An arginine on a loop, beside a hydrophobic patch formed by a helix and several strands, marks this site on the ribonuclease P protein component from a Lentisphaerota bacterium. The starting binder was a helical miniprotein of 84 residues. All structures and binding changes here were computed, with each variant judged by how a prediction rated its interface, and nothing was measured.

Target: MKREDVAGRSSRRLAFPSSRRLLAHALFQRVFAEGREAPGRFLVVWVSRSPDAGRRLGVVATKRTFHDAVDRNRAKRLIRESFRRIQHDFTDEPWELVVLARRRILEVKQPQVQDELSKLCARQGILRGSR

Starting binder: DYIEFEDIGKKLIAYAIKHYGNLEAVFEFLEVLIEVLENKDKKISEKTKKELTKLARKIMKKASSKERKQLEKELKKAFKKISQ

Modelled complex:
């Protein structure tokens, strides 16, 4: 039996995920270049332009903010579910989105997280009708 | 006044990307910076300076001793400028 998965199989390891590098740069640029206005109560959102047609979501919940893995996984799930529910509202532009969970996210339910995610993404200009 | 932190952050990000380093520590470093920027009217505490230094060391774990010392010098200079 022959495995025909040579091309692209190792791309994840060989091509250090460009989305993470671009997302880190976007996060840095947002924090310093724009003077970081108040982030959201539950989230911080950053956007960078993707060099390809890909759209990528990075969800970050650090061990610094969420010591328990259960809490960390819950924070990530809240963000991913919120993104899933608004995913059709995003523009067609190639973008990459990083969402960082803040501690207070554990104090609210999914609809509140979704509302804030929408507001923050609208401020970044990546939602339809957010002009 | 924050120009030095911007430069340090760029160096830490570039290092983490180049060496497949600790990207979680980069995000933790940026979390602390966001907290500092949100409280720009307050002096940066010694606890926060220690936390940023510890995170920078984490990010630079695979770097040479020379590279780590150079970054720490830059970090101390940045702390000094913010305290003025």
């Amino acid at each position: 039996m022959k495995r025909e998965d040579v091309a692209g199989r190792s791309s994840r390891r060989l091509a250090f995920p460009s989305s993470r590098r671009l997302l880190a740069h976007a996060l840095f640029q947002r924090v310093f270049a724009e003077g970081r206005e108040a982030p959201g109560r539950f989230l911080v959102v950053w956007v960078s332009r993707s060099p390809d047609a890909g759209r990528r979501l990075g969800v970050v919940a650090t061990k610094r903010t969420f010591h328990d893995a259960v809490d960390r996984n819950r924070a990530k799930r809240l963000i991913r579910e919120s993104f899933r529910r608004i995913q059709h509202d995003f523009t067609d532009e190639p973008w990459e989105l990083v969402v960082l969970a803040r501690r207070r996210i554990l104090e609210v339910k999914q609809p509140q997280v979704q509302d804030e995610l929408s507001k923050l993404c609208a401020r970044q200009g990546i939602l339809r009708g957010s002009r | 006044d924050y120009i030095e932190f911007e430069d340090i952050g760029k160096k830490l990000i570039a290092y983490a990307i180049k060496h497949y380093g600790n990207l979680e520590a980069v995000f933790e470093f940026l979390e602390v910076l966001i907290e500092v920027l949100e409280n720009k009217d307050k002096k940066i505490s010694e606890k926060t300076k220690k936390e940023l230094t510890k995170l920078a060391r984490k990010i630079m774990k695979k770097a040479s001793s020379k590279e780590r010392k150079q970054l720490e010098k830059e970090l101390k200079k940045a702390f000094k400028k913010i305290s003025q």

Swaps always refer to the binder, and each variant was made from and compared with the baseline, the best design up to that point.

## Variant 1

In I17F+E28Y+L37M, Ile17 on the first helix had rested against the target's Arg21. On the second helix, Glu28 had touched the target's Thr62 and Arg64 and hydrogen-bonded to the Arg64 backbone, while Leu37 had no regular partner.

The result was a large predicted loss, with no reliable binding pose. Aromatic rings may have been too bulky at positions 17 and 28, though neither was tested alone.

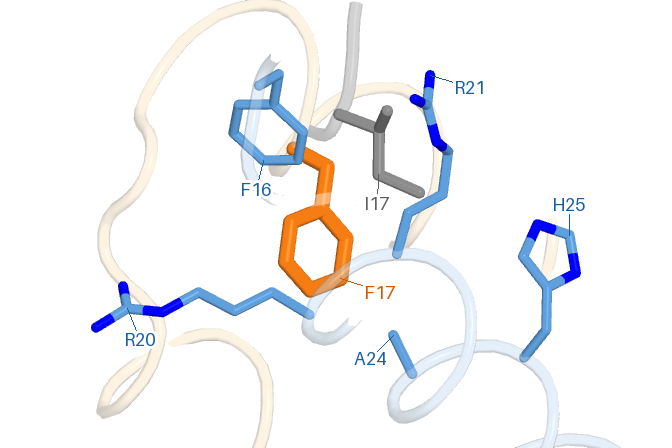
I17F near the target's Arg20, Arg21 and Ala24, with the old side chain gray, the new one orange and target residues blue. The close-ups each come from a single predicted structure, whose polar contacts are dashed; a bond that most other predictions lack is treated as absent in the text.

## Variant 2

I17K+E24Y+I34K replaced Ile17, Glu24, which hydrogen-bonded to the backbone of the target's Lys63, and Ile34, which lay on the target's Val44 and Trp46.

A large predicted loss followed, and the model could not place the binder with confidence. Trading an acid away and adding lysines probably suited this basic target poorly, especially with Lys34 facing a nonpolar surface.

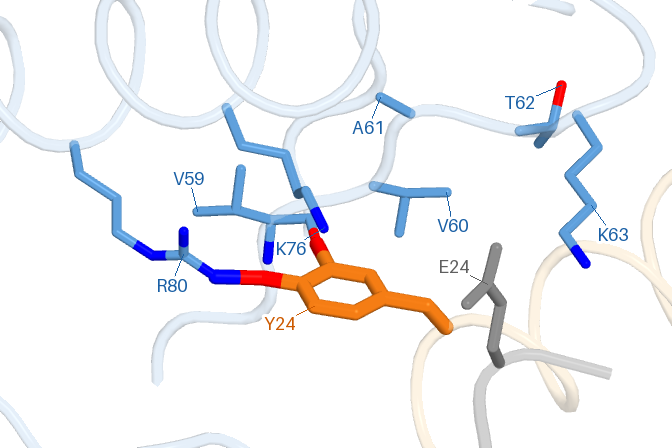
E24Y beside the target's Thr62 and Lys63.

## Variant 3

G9S+F27I altered Gly9, which grazed the target's Phe28, and Phe27, which pressed against the target's Leu27 and Val60.

The pair brought a large predicted loss and left the pose uncertain. Isoleucine is hydrophobic but lacks the reach of a phenyl ring, so it may have left a gap. Serine could also have crowded position 9.

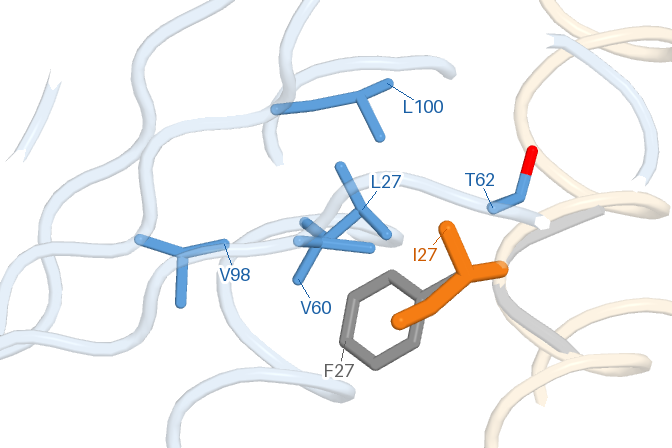
F27I among the target's Leu27, Val60, Val98 and Leu100.

## Variant 4

F5L+E28Q+L33R changed Phe5 and Leu33, both in contact with the target's Phe32, along with Glu28 at the Arg64 loop.

This was a large predicted loss, without a dependable pose. Changing both of those nonpolar partners of Phe32 at once may have unsettled the starting arrangement, but the effects could not be separated.

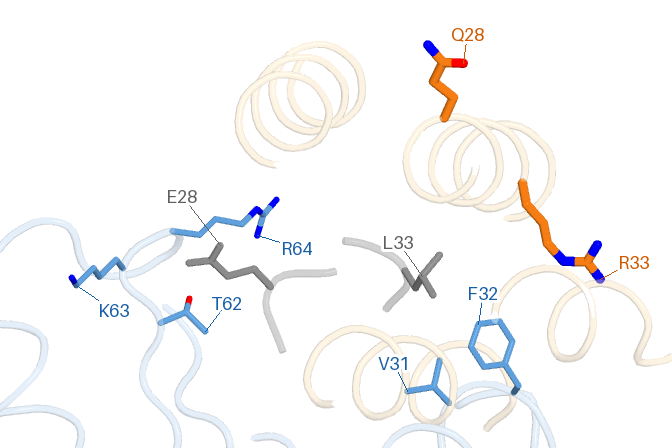
E28Q and L33R with the target's Phe32, Thr62 and Arg64.

## Variant 5

K10Q+I13A+I17V+L23I reworked the face meeting the target's helical side. Lys10 had touched the target's Phe28, Ile13 its Ala24 and Phe28, Ile17 its Arg21, and Leu23 its Arg20.

The combination gave a predicted gain and became the baseline. The binder shifted: Ala13 now met the target's Phe32, Gln10 brushed it, Val17 reached His25 and Gln29, and Ile23 lay on His25 and Phe28. Elsewhere, binder Val26 picked up Phe32 and Glu24 picked up Thr62, while Phe27 gained the contact with Trp46 that Ile34 lost. Smaller side chains on the first helix plausibly let the binder settle around the target's aromatic residues, although no single swap could be credited.

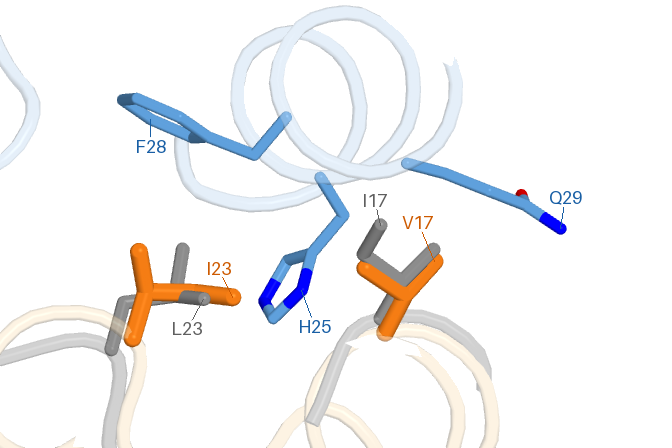
I17V and L23I with the target's His25, Phe28 and Gln29.

## Variant 6

E6R+E28Q paired a swap at Glu6, which had no lasting contact in the shifted pose, with one at Glu28, still hydrogen-bonded to the backbone of the target's Arg64.

Predicted binding was essentially unchanged, and the baseline stayed. Arg6 formed a salt bridge with the target's Glu37, and binder Gln10 gained packing and a backbone hydrogen bond with Phe32. Gln28 still touched Thr62 and Arg64 but lost the hydrogen bond. These changes may have offset one another.

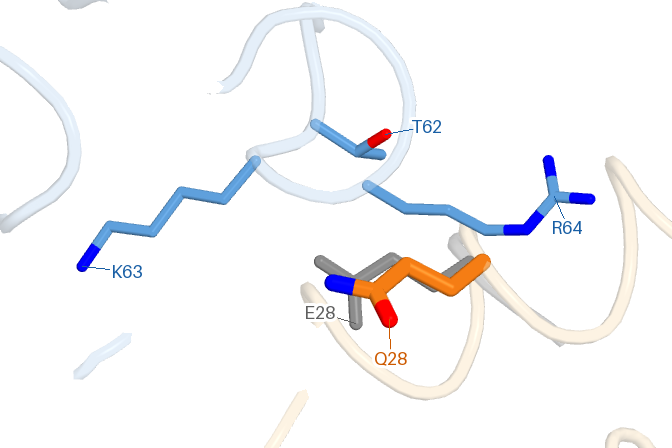
E28Q beside the target's Thr62, Lys63 and Arg64.

## Variant 7

A16E+F27S+E31Y+V32I reached the middle of the interface. Phe27 had nestled among the target's Phe28, Phe32, Trp46, Val60, Val98 and Leu100. Glu31 had hydrogen-bonded to Thr62 and Thr65 and formed a salt bridge with Arg64. Val32 had touched Arg64, and Ala16 had grazed His25.

No trustworthy pose emerged, and the predicted loss was large. Serine would leave the hydrophobic pocket mostly empty, and tyrosine could not reproduce the carboxylate's network. Either might have been enough.

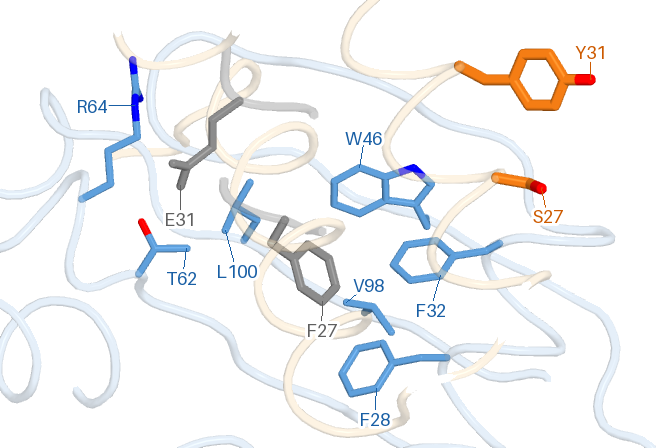
F27S and E31Y with the target's Phe28, Phe32, Trp46, Thr62 and Arg64.

## Variant 8

A25L+F29L+L33R changed three positions on the second helix, none of which consistently touched the target in the baseline.

The variant took a large predicted loss and had no well-defined pose. Interface contacts did not explain this. The swaps at 25 and 29 may have disturbed packing within the binder.

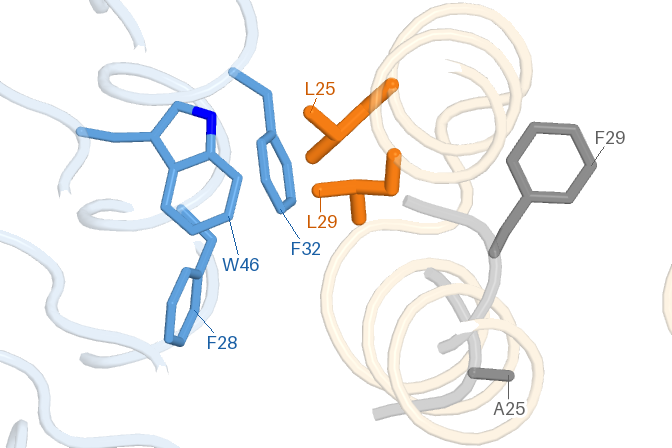
A25L and F29L, shown with the target's Phe28, Phe32 and Trp46.

## Variant 9

Y2N+E31W replaced Tyr2, only lightly in touch with the target's Glu37, and Glu31, the partner of the target's Thr62, Thr65 and Arg64.

The predicted loss was large, and the binder's placement became unreliable. Tryptophan seemed the likelier cause, since it put a large neutral ring where hydroxyls and a positive charge had surrounded an acid.

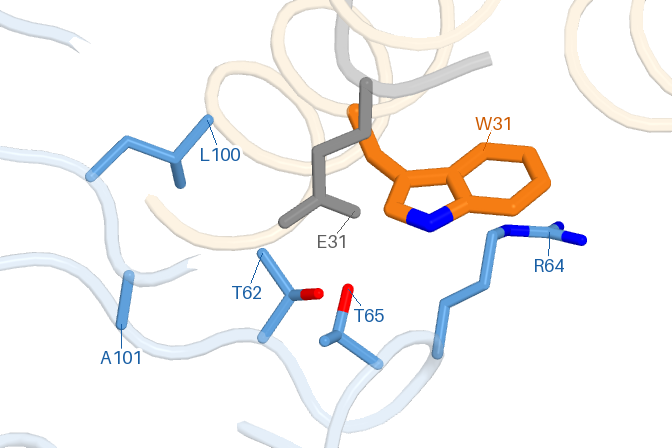
E31W among the target's Thr62, Arg64, Thr65 and Leu100.

## Variant 10

I23R+E28H+E31D+E38D changed Ile23, which lay on the target's His25 and Phe28, and Glu28 and Glu31 at the Arg64 loop. It also shortened Glu38, which paired with the target's Arg102.

Together they produced a large predicted loss with no convincing pose. Aspartate keeps the charge but is one carbon shorter, so it may have fallen short of its partners. Arginine on the aromatic patch and histidine at the loop were also possible causes.

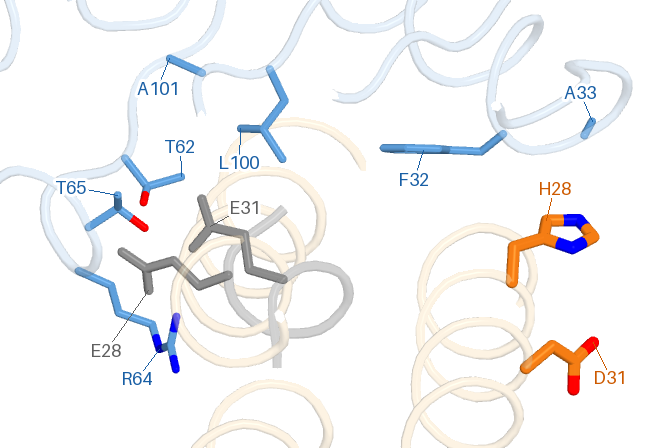
E31D and E28H near the target's Thr62, Arg64 and Thr65.

## Variant 11

Y20M+V32G removed the ring of Tyr20, which lay between the binder's first two helices against the target's Leu22 and His25. It also removed the side chain of Val32, next to the target's Arg64.

A large predicted loss resulted, with the pose unresolved. Methionine may have covered that edge less well than a flat ring, and glycine tends to destabilize a helix.

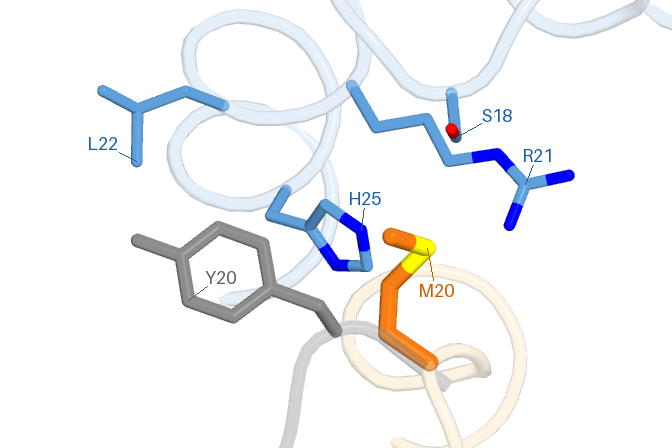
Y20M beside the target's Leu22 and His25.

## Variant 12

E28L+E51D altered two acids around the target's Arg64: Glu28, bonded to its backbone, and Glu51, which formed a salt bridge with it from the third helix.

The model gave a large predicted loss and no firm pose. Leucine cannot hydrogen-bond through its side chain, but variant 6 had tolerated losing that bond. A nonpolar group beside the loop, a shorter reach at 51, or both were therefore more plausible reasons.

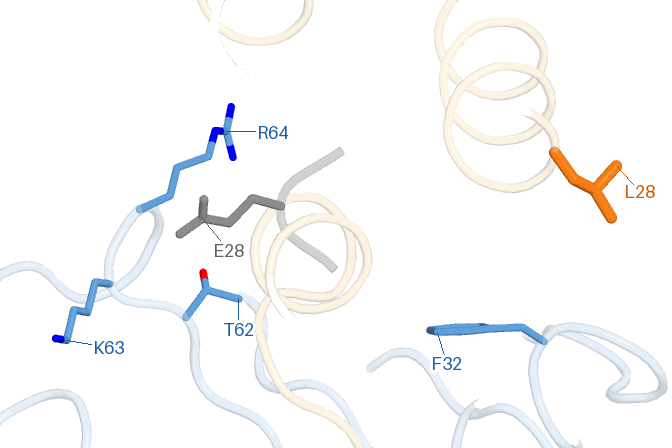
E28L next to the target's Thr62, Lys63 and Arg64.

## Variant 13

A13Q+I34N put amides in place of Ala13, against the target's Phe32, and Ile34, against the target's Val44.

These swaps led to a large predicted loss, and no pose could be trusted. Both brought polar groups to nonpolar contacts, and glutamine may also have been too large for the space alanine occupied.

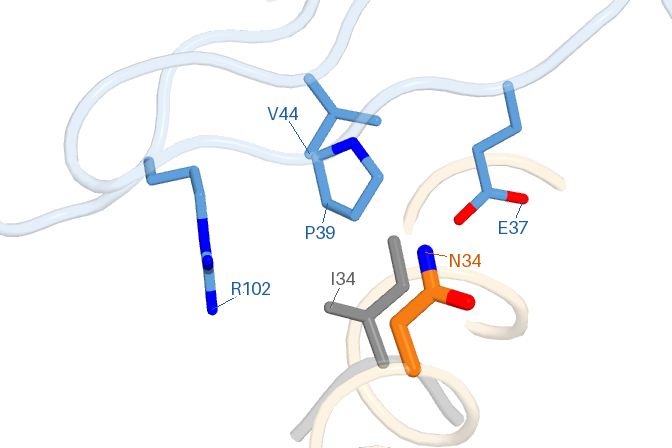
I34N near the target's Pro39 and Val44.

## Variant 14

E35Q+E51I neutralized Glu35 and Glu51, each of which had a salt bridge with the target's Arg64.

There was a predicted loss, though the binder still docked. Gln35 only skimmed the target's Arg102, and Ile51 lay against Arg64 without a charge to pair with it. Binder Glu31 also lost its salt bridge to Arg64, and Glu28 its backbone hydrogen bond. This suggested that the outer acids helped hold the arginine in position for the inner ones.

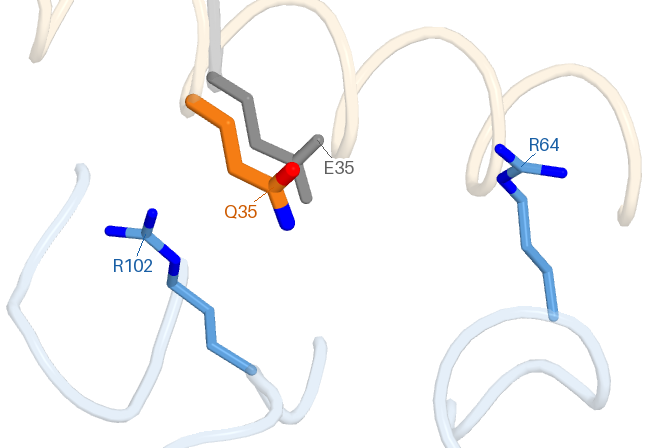
E35Q with the target's Arg64 and Arg102.

## Variant 15

E4P+L37S+L52M changed Glu4 in the opening loop, Leu37 on the second helix and Leu52 on the third. None had a persistent target contact.

A predicted gain made this the new baseline. The new side chains did not engage the target either, and binder Val32 lost its contact with Arg64, so the contacts offered no explanation. An effect on the binder's own conformation was possible.

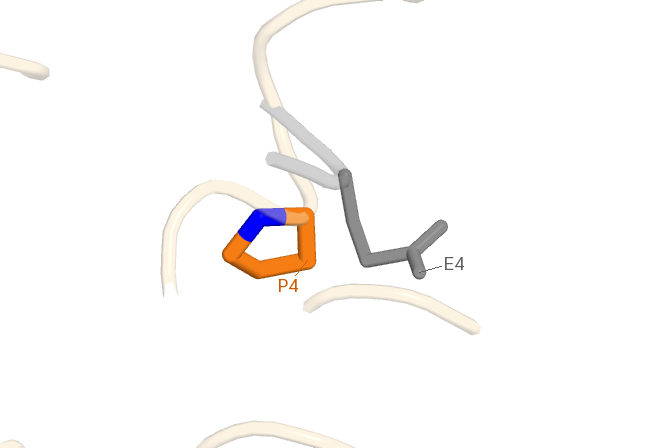
E4P, with no target residue close enough to be drawn.

## Variant 16

E6R+L33R placed arginines at Glu6 and Leu33, neither of which regularly touched the target in the baseline.

The outcome was a predicted gain, and both swaps were kept. Arg33 formed a salt bridge with the target's Glu37, Arg6 found no steady partner, and binder Val32 returned to Arg64. The new bridge was the likeliest reason, though it was not isolated. L33R had also appeared in variants 4 and 8, so their predicted losses probably reflected the accompanying swaps or the different background.

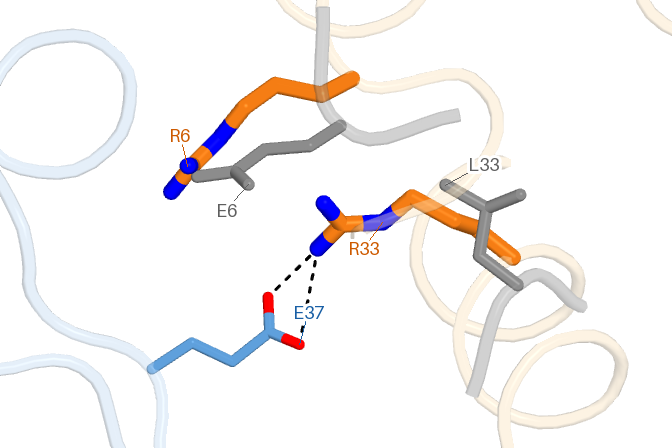
L33R and E6R with the target's Glu37.

## What the target wants

Variant 16 was the best overall, with a confidently modelled interface and a large predicted gain over the start. It carried E4P+E6R+K10Q+I13A+I17V+L23I+L33R+L37S+L52M.

Final binder: DYIPFRDIGQKLAAYAVKHYGNIEAVFEFLEVRIEVSENKDKKISEKTKKEMTKLARKIMKKASSKERKQLEKELKKAFKKISQ

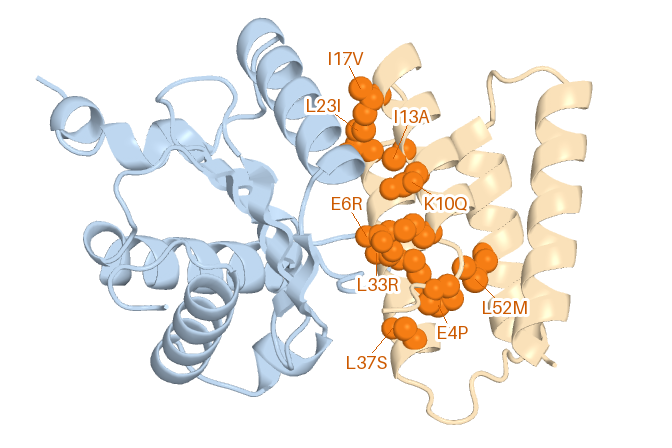
The final complex, with the target pale blue, the binder pale orange and side chains that differ from the start as orange spheres.

The predictions favored a second helix that served both the hydrophobic patch and the arginine loop, although grouped swaps left each position's role an inference. On the hydrophobic side, they favored binder Phe27 in the pocket lined by the target's Phe28, Phe32, Trp46, Val60 and Val98, with nonpolar Ile23, Val26, Leu30 and Ile34 alongside. Small side chains at binder positions 13 and 17 suited the target's helix, and Tyr20 covered its Leu22 and His25.

At the loop, they favored full-length glutamates. Binder Glu31 joined the target's Thr62, Thr65 and Arg64, Glu35 and Glu51 also paired with Arg64, and Glu24 and Glu28 bonded to the loop's backbone. Glutamine at 28 was tolerated in one combination. At the rim, binder Glu38 matched the target's Arg102, and binder Arg33 matched its Glu37.

The predictions argued against combinations that shrank Phe27, put polar groups at 13, 23 or 34, or replaced the loop-facing glutamates with bulky, nonpolar or shorter side chains. Positions away from the interface also needed care, since swaps there came with both predicted gains and predicted losses.